# Side-chain changes in a minibinder against an HTH iclR-type protein

The target is an HTH iclR-type domain-containing protein from a Gammaproteobacteria bacterium.

Target sequence: MSTLDRLMHKKRAIPANATFRLTQEGTEKLQDFGTDAKSRILSALETHGTCGVTEIAQASNLSRGKVERLLPALVASGYVQYRSPSTSGVEEE

Starting binder: DDLPFDLSEPGPLSLRMLRFFVRLLERATRAAKRGDLAELRRIMRNILRFRKRMDDNEFSMYMRHYFDNMPEEARRRFFAVAEEALDAQ

Structure prediction before any mutation:
């Protein structure tokens, strides 16, 4: 197994039930962005709050594949926060 | 080592912790680019502490971003140090 495989889980797609939320920095960045794909993702999250890839794609008028390719950069830049589906699915009653 | 918070606490990472993690990745990238393996080793220990606390998909999103932007020689050094640290676990 390569070091990349040990670190990256190279085959891992974004889970269908994973959700994303706009950060304060992301909200501020919207003022600087135009109508490009990243700006449309941020706007979708501003409008819908915490939501998943399918909802983001629909609201931003982007393919699910394009959203999945752009979200890692938005998360790494601090504009979007990833929310683990296992954390969401393990809430106690 | 010199973290301003305690990663041993359970629960989701705060935005402050995630911003610090991003700064670690930026420093690791710069260390890898300039060949500073001692610094890269110090940073790698903290990266792997974050990895243990993060969802695998979340960690992979950060790593994909930094690896896609890392020159080949820097990436090779990063992997060598990462493999060393993973083997020590």
């Amino acid at each position: 197994m390569s070091t990349l495989d040990r670190l990256m889980h190279k085959k891992r797609a974004i889970p269908a039930n994973a959700t994303f939320r706009l950060t304060q920095e992301g909200t501020e960045k919207l003022q600087d962005f135009g109508t490009d794909a990243k700006s449309r993702i941020l706007s979708a999250l501003e409008t819908h709050g915490t939501c998943g890839v399918t909802e983001i794609a629909q609201a931003s008028n982007l393919s699910r594949g394009k959203v999945e390719r752009l979200l890692p950069a938005l998360v790494a830049s601090g504009y979007v926060q990833y929310r683990s589906p296992s954390t969401s699915g393990v809430e106690e009653e | 080592d010199d973290l301003p918070f305690d990663l041993s606490e359970p629960g989701p990472l705060s935005l402050r912790m995630l911003r610090f993690f991003v700064r670690l990745l930026e420093r690791a990238t710069r260390a890898a680019k300039r060949g500073d393996l001692a610094e890269l080793r110090r940073i790698m220990r903290n990266i792997l502490r974050f990895r243990k606390r993060m969802d695998d998909n979340e960690f992979s999103m950060y790593m994909r971003h930094y690896f896609d932007n890392m020159p080949e020689e820097a990436r090779r050094r990063f992997f060598a140090v990462a493999e060393e640290a993973l083997d020590a676990q």

Nothing here is measured in a lab: the structures and the effect of each change all come from computer predictions.

## Along the target's N-terminal stretch

The first variant carries R64M, in helix 3 of the binder, and its predicted effect is neutral. The arginine only grazes the target's M8 and R12, while the methionine settles against M8. That closer contact brings no evident advantage, so the starting binder remains the parent sequence, the one on which variants are built.

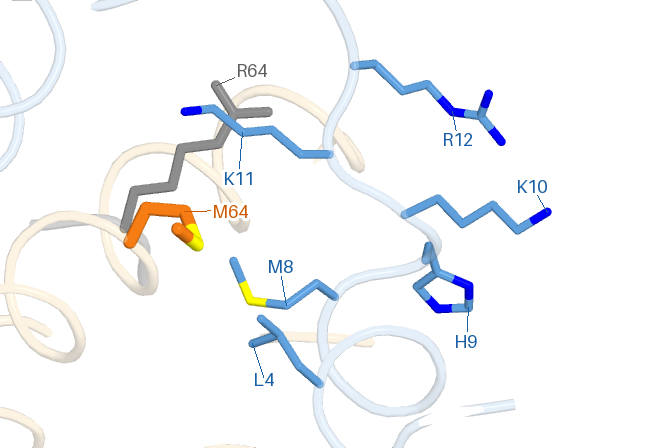
R64M, with the old side chain in gray, the new one in orange, and target residues including M8 and R12 in blue. In every panel, a dashed line is a polar contact in that particular model; the text goes by what most predictions agree on, which may be fewer bonds.

F79L, in helix 4, has a large positive predicted effect. Both side chains lie against the target's T3 and L4, but contacts shift elsewhere. Among the gains, binder M61 reaches target V75 and binder M63 reaches target L7, although a few other contacts drop away. The smaller leucine may let the surrounding helices seat better. This variant becomes the parent sequence.

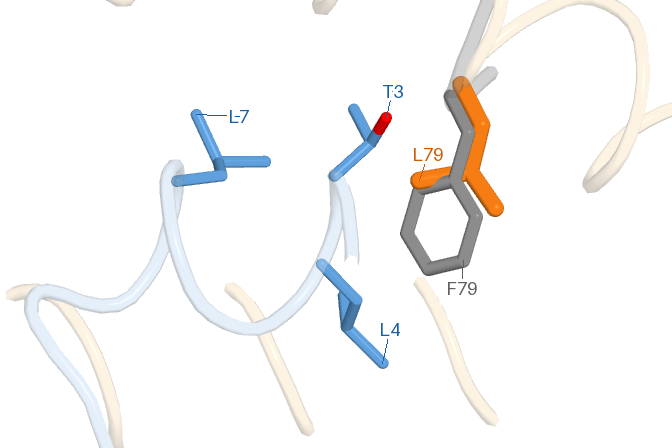
F79L beside target T3, L4 and L7.

For D56P, at the start of helix 3, the predicted effect is neutral. Proline gives up the aspartate's hydrogen bond to target H9, but still rests on that residue and also meets target R12. A helix's first turn often tolerates proline, which may apply here. The change is not kept.

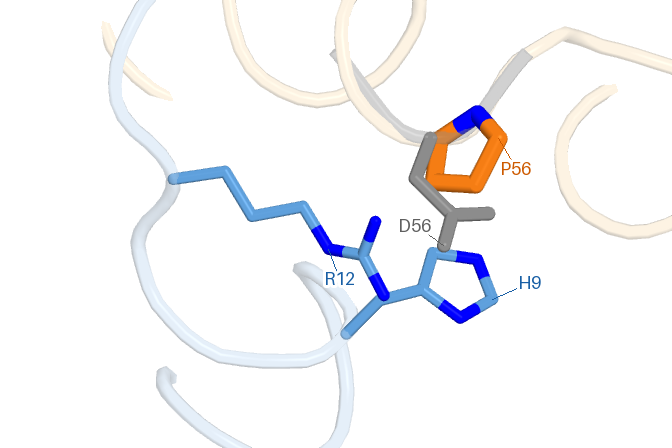
D56P with target H9 and R12.

Back in helix 4, L79Y has a strongly negative predicted effect. Leucine touches both T3 and L4 of the target, whereas tyrosine keeps only L4, and binder M63 loses target L7. With phenylalanine also well behind leucine, this spot seems poorly suited to an aromatic ring. Leucine stays.

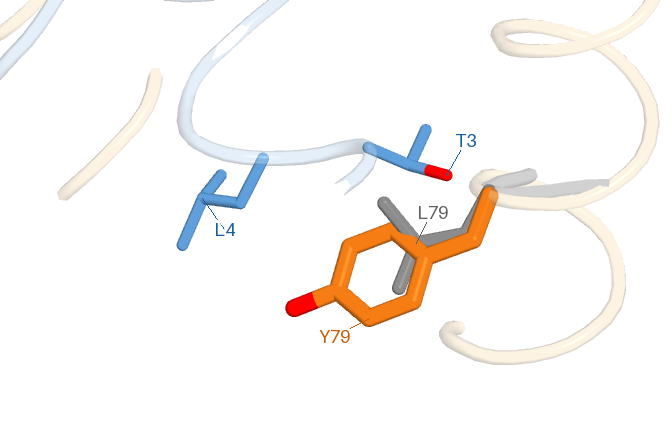
L79Y next to target T3 and L4.

## Around helices 1 and 3

The predicted effect of H65I, in helix 3, is strongly negative. The histidine lies against target A76, but with isoleucine the binder cannot be placed reliably, leaving no new contacts to interpret. A side chain that branches close to the backbone may fit this helical site badly.

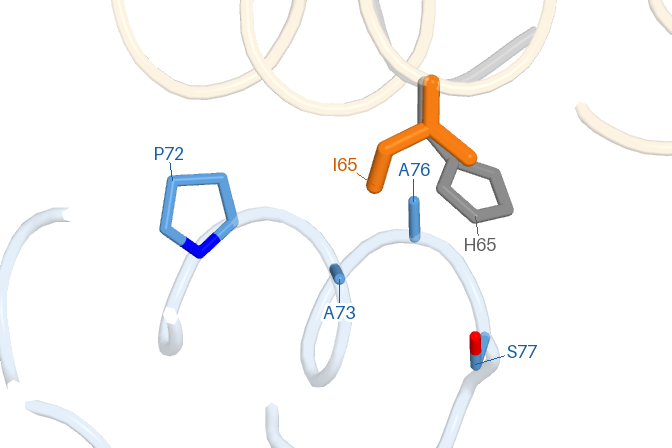
H65I laid onto the parent sequence's pose, with target P72, A73, A76 and S77.

The next variant pairs P12Q, in the loop before helix 1, with R19H in the helix itself, and the predicted effect is negative. The proline only brushes target R83, while glutamine forms a hydrogen bond to the backbone of target Y82. Meanwhile, histidine loses the arginine's salt bridge to target E25, and binder L15 leaves target Q81. Neither change can be blamed alone, and neither is kept.

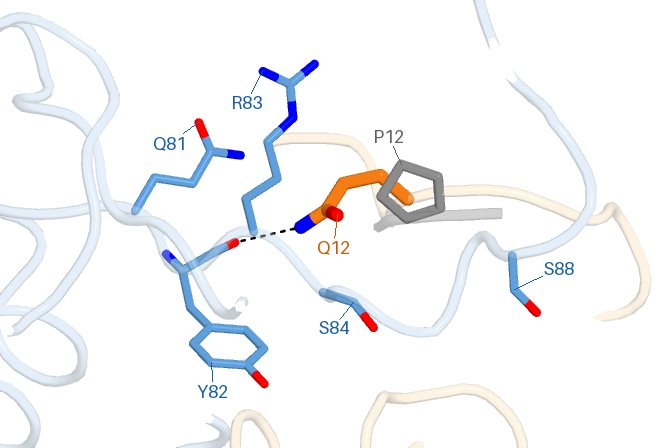
P12Q near target Q81, Y82, R83 and S84.

R64W puts a large ring on helix 3, with a negative predicted effect. The arginine rests on target M8, close to the like charge of target K11. Tryptophan spreads across the target's L4, M8 and R12, and binder D68 gains a salt bridge to that R12, but binder M61 loses target I14. The bulk may disturb nearby packing, though the contacts give no clear explanation.

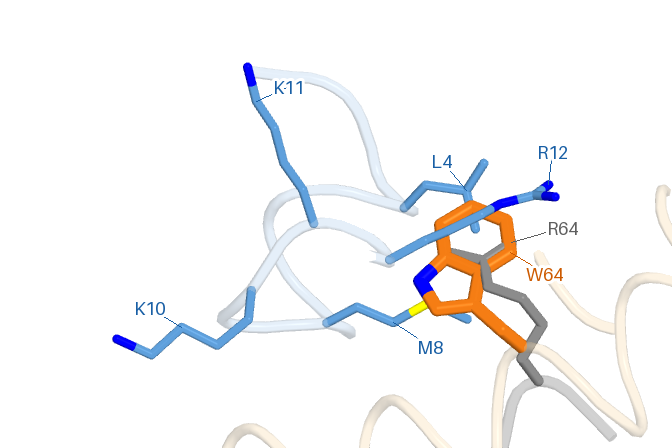
R64W among target L4, M8, K11 and R12.

With V22A, in helix 1, the predicted effect is positive. Valine and alanine both make only glancing contact with target A76. Elsewhere, binder D56 gains target K11 and binder M61 loses target I14, so that loss need not be harmful. The contacts say little here, but alanine's greater preference for helices could contribute. V22A joins the parent sequence.

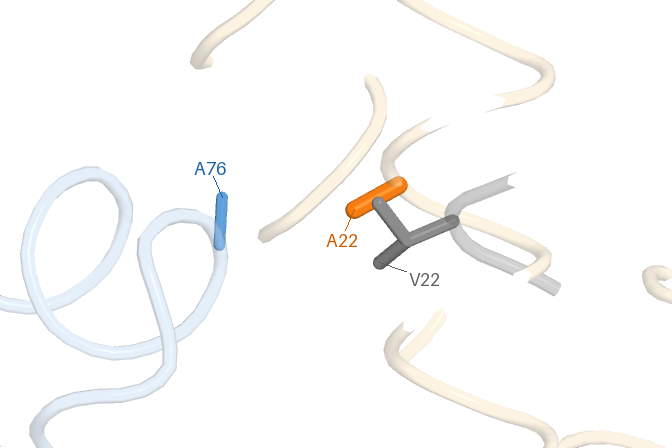
V22A and target A76.

M61R, in the middle of helix 3, has a large negative predicted effect. Methionine nestles among the target's F20, P72 and Y82, while arginine finds no lasting partner. The binder shifts, making new contacts with target K10 and losing those from helix 1 to target Q81 and E25. This hydrophobic patch probably cannot accommodate a charge.

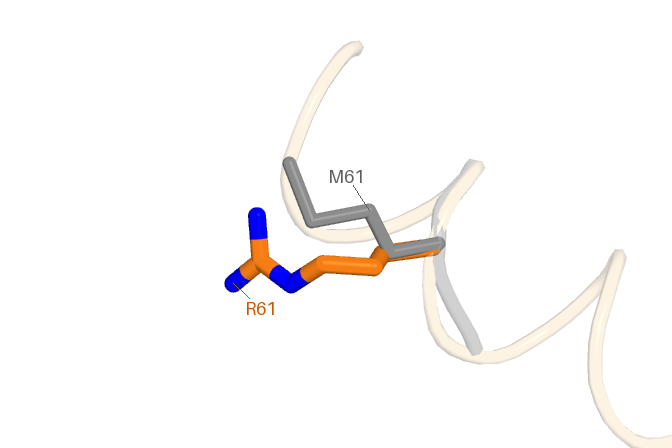
M61R, with the old binder laid onto the new pose and no target residue near enough to draw.

Farther along helix 3, F67L comes out neutral in the prediction. Phenylalanine sits against target L4, which leucine hardly reaches. Other contacts rearrange, with binder A82 replacing binder F78 against target L7, for example. The ring appears dispensable, but the parent sequence keeps it.

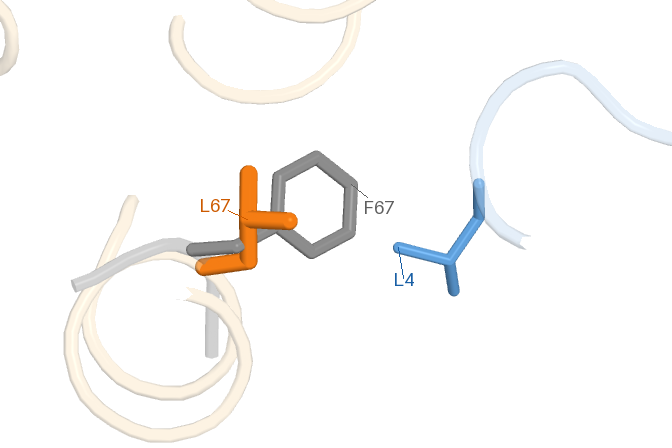
F67L beside target L4.

## The first turns of helix 3 and their surroundings

Together, R19S in helix 1 and D56H in helix 3 have a positive predicted effect. Serine gives up the salt bridge to target E25 and makes no stable contact, while histidine lies against target H9 and K11, just as aspartate does. These contacts do not explain the gain, and the credit cannot be divided. Both changes enter the parent sequence.

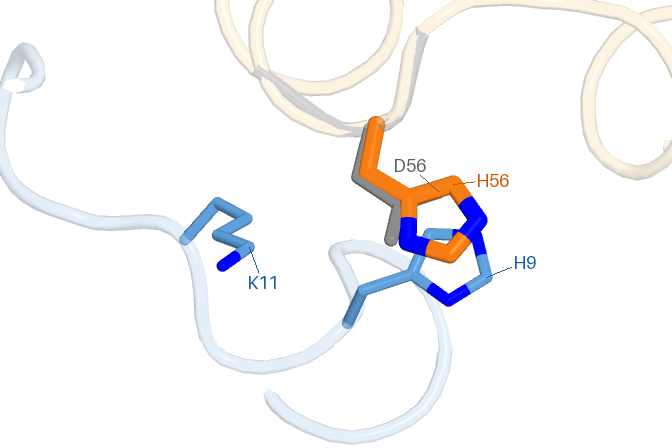
D56H with target H9 and K11.

One position along, the predicted effect of N57Y is negative. Asparagine fits against the target's K11, P15 and Y82, and tyrosine retains only P15 and Y82. Binder H56 and S60 also lose target K11, and binder M61 loses target F20. The ring may be too large for this part of the helix to stay close to the target's loop.

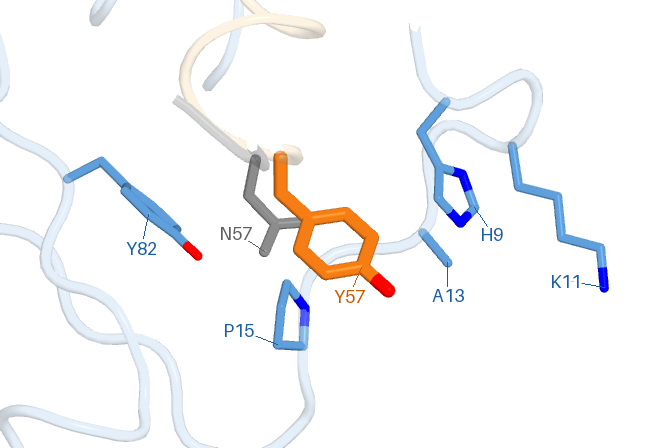
N57Y among target H9, K11, P15 and Y82.

E58V, also in helix 3, gives a negative predicted effect. Valine touches target Y82 as glutamate does, but binder D55 loses that tyrosine and binder N57 loses target K11. A branched, nonpolar residue may hold its neighbors in a less useful position.

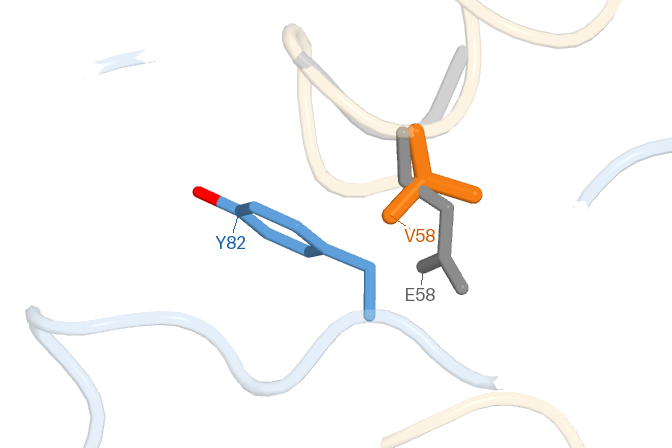
E58V against target Y82.

Combining S60E in helix 3 with L79T in helix 4 has a strongly negative predicted effect. Glutamate stays on target M8 but loses the serine's contact with target K11, including a hydrogen bond to its backbone. Threonine keeps target T3 but loses the leucine's contact with target L4. Either the lost hydrogen bond or the thinner hydrophobic packing could matter, and this variant cannot separate them.

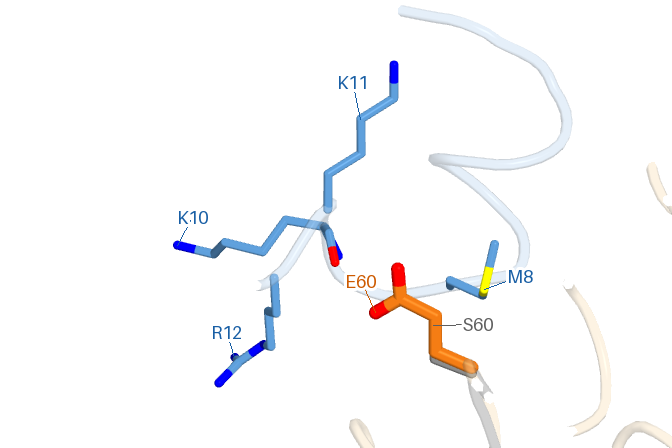
S60E near target M8, K10, K11 and R12.

## The target's Q81–Y82 strand and N-terminal helix

For L15N, in binder helix 1, the predicted effect is large and negative. Leucine covers the target's T23 and Q81, whereas asparagine merely skims Q81. Binder H56 and N57 also lose target K11, and N57 leaves target Y82. A nonpolar side chain here plausibly steadies the wider interface.

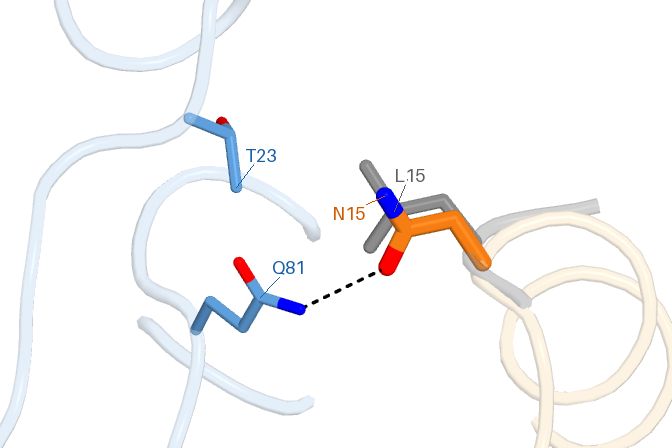
L15N with target T23 and Q81.

E58I, in helix 3, has a negative predicted effect. Isoleucine keeps the contact with target Y82, but as with valine, binder D55 loses target Y82 and binder N57 loses target K11. A new hydrogen bond from binder R51 to target H9 does not appear to compensate. The repeated pattern suggests that glutamate's shape or polarity helps organize this turn.

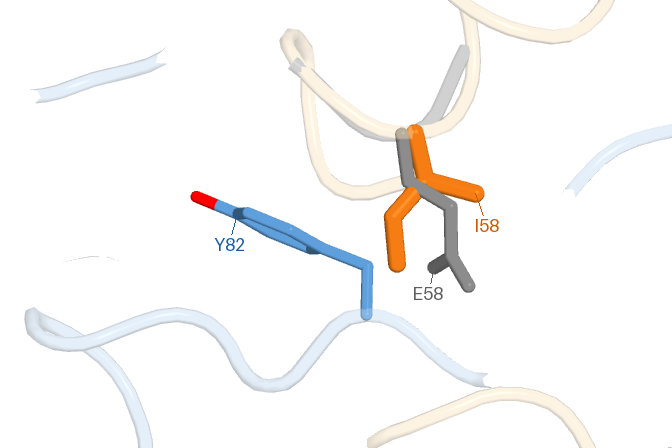
E58I beside target Y82.

When F67I in helix 3 is paired with L86S in helix 4, the predicted effect is strongly negative. Binder position 67 moves from target L4 to M8, and serine loses the leucine's hold on target R6 and L7. Binder R51 also loses its hydrogen bond to the backbone of target R6. Since F67L is tolerated, L86S is the likelier cause, but isoleucine is shaped differently from leucine and neither change is tested alone.

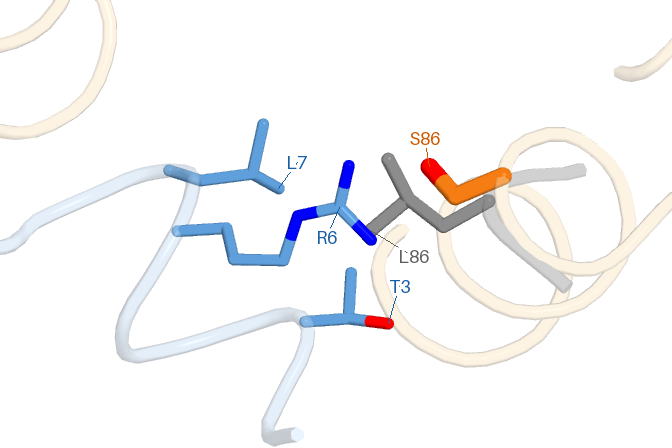
L86S near target T3, R6 and L7.

E58F brings an aromatic ring to helix 3, and its predicted effect is strongly negative. Glutamate rests against target Y82, but the phenylalanine variant yields no trustworthy arrangement of the complex, so its contacts cannot be read. As with valine and isoleucine, a hydrophobic replacement seems unsuited to this position.

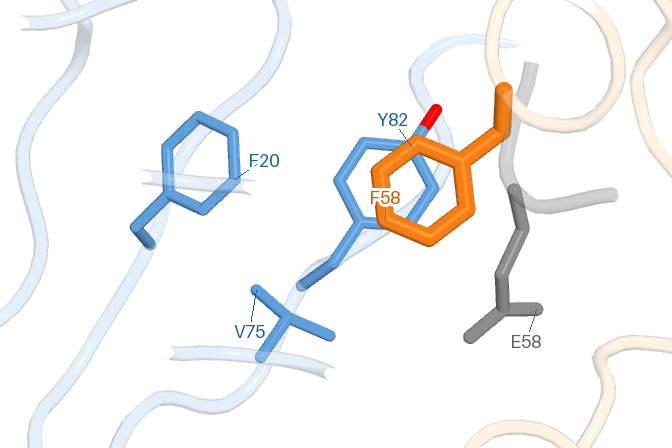
E58F with target F20, V75 and Y82.

## What this target wants from a binder

The best design carries R19S, V22A, D56H and F79L. It is predicted to be far better than the start, with a confidently modelled interface.

Final binder: DDLPFDLSEPGPLSLRMLSFFARLLERATRAAKRGDLAELRRIMRNILRFRKRMDHNEFSMYMRHYFDNMPEEARRRFLAVAEEALDAQ

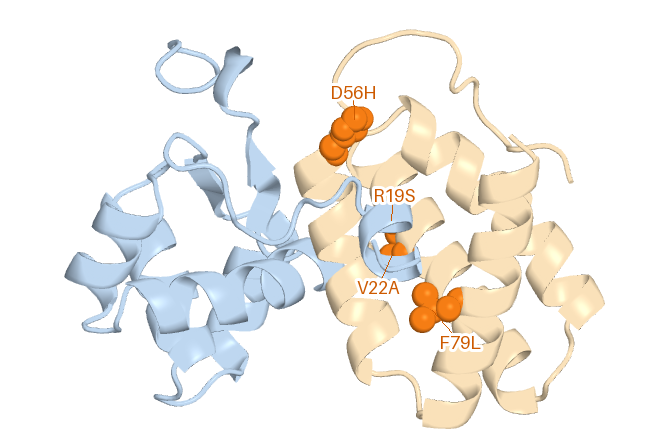
The final complex, with the target in pale blue, the binder in pale orange, and side chains that differ from the start as orange spheres.

The predictions favor hydrophobic side chains of the right size in three areas. Binder M61 sits among target F20, P72, V75 and Y82, and binder L15 covers target T23 and Q81. Binder L79 and L86 line the target's N-terminal helix, although the evidence for L86 comes from a paired change.

On binder helix 3, they favor keeping the polar N57, E58 and H65, and probably the small S60, which hydrogen-bonds to the backbone of target K11. Alanine is preferred to valine at binder position 22. Binder S19 and H56 are favored as a pair, even without the salt bridge to target E25.

The changes to avoid in the binder, by these predictions, are arginine at 61, asparagine at 15, isoleucine at 65, hydrophobic replacements at 58, and large rings at 57, 64 or 79. Positions 56, 64 and 67 allow some variation, but a side chain that touches more of the target does not necessarily make a better design.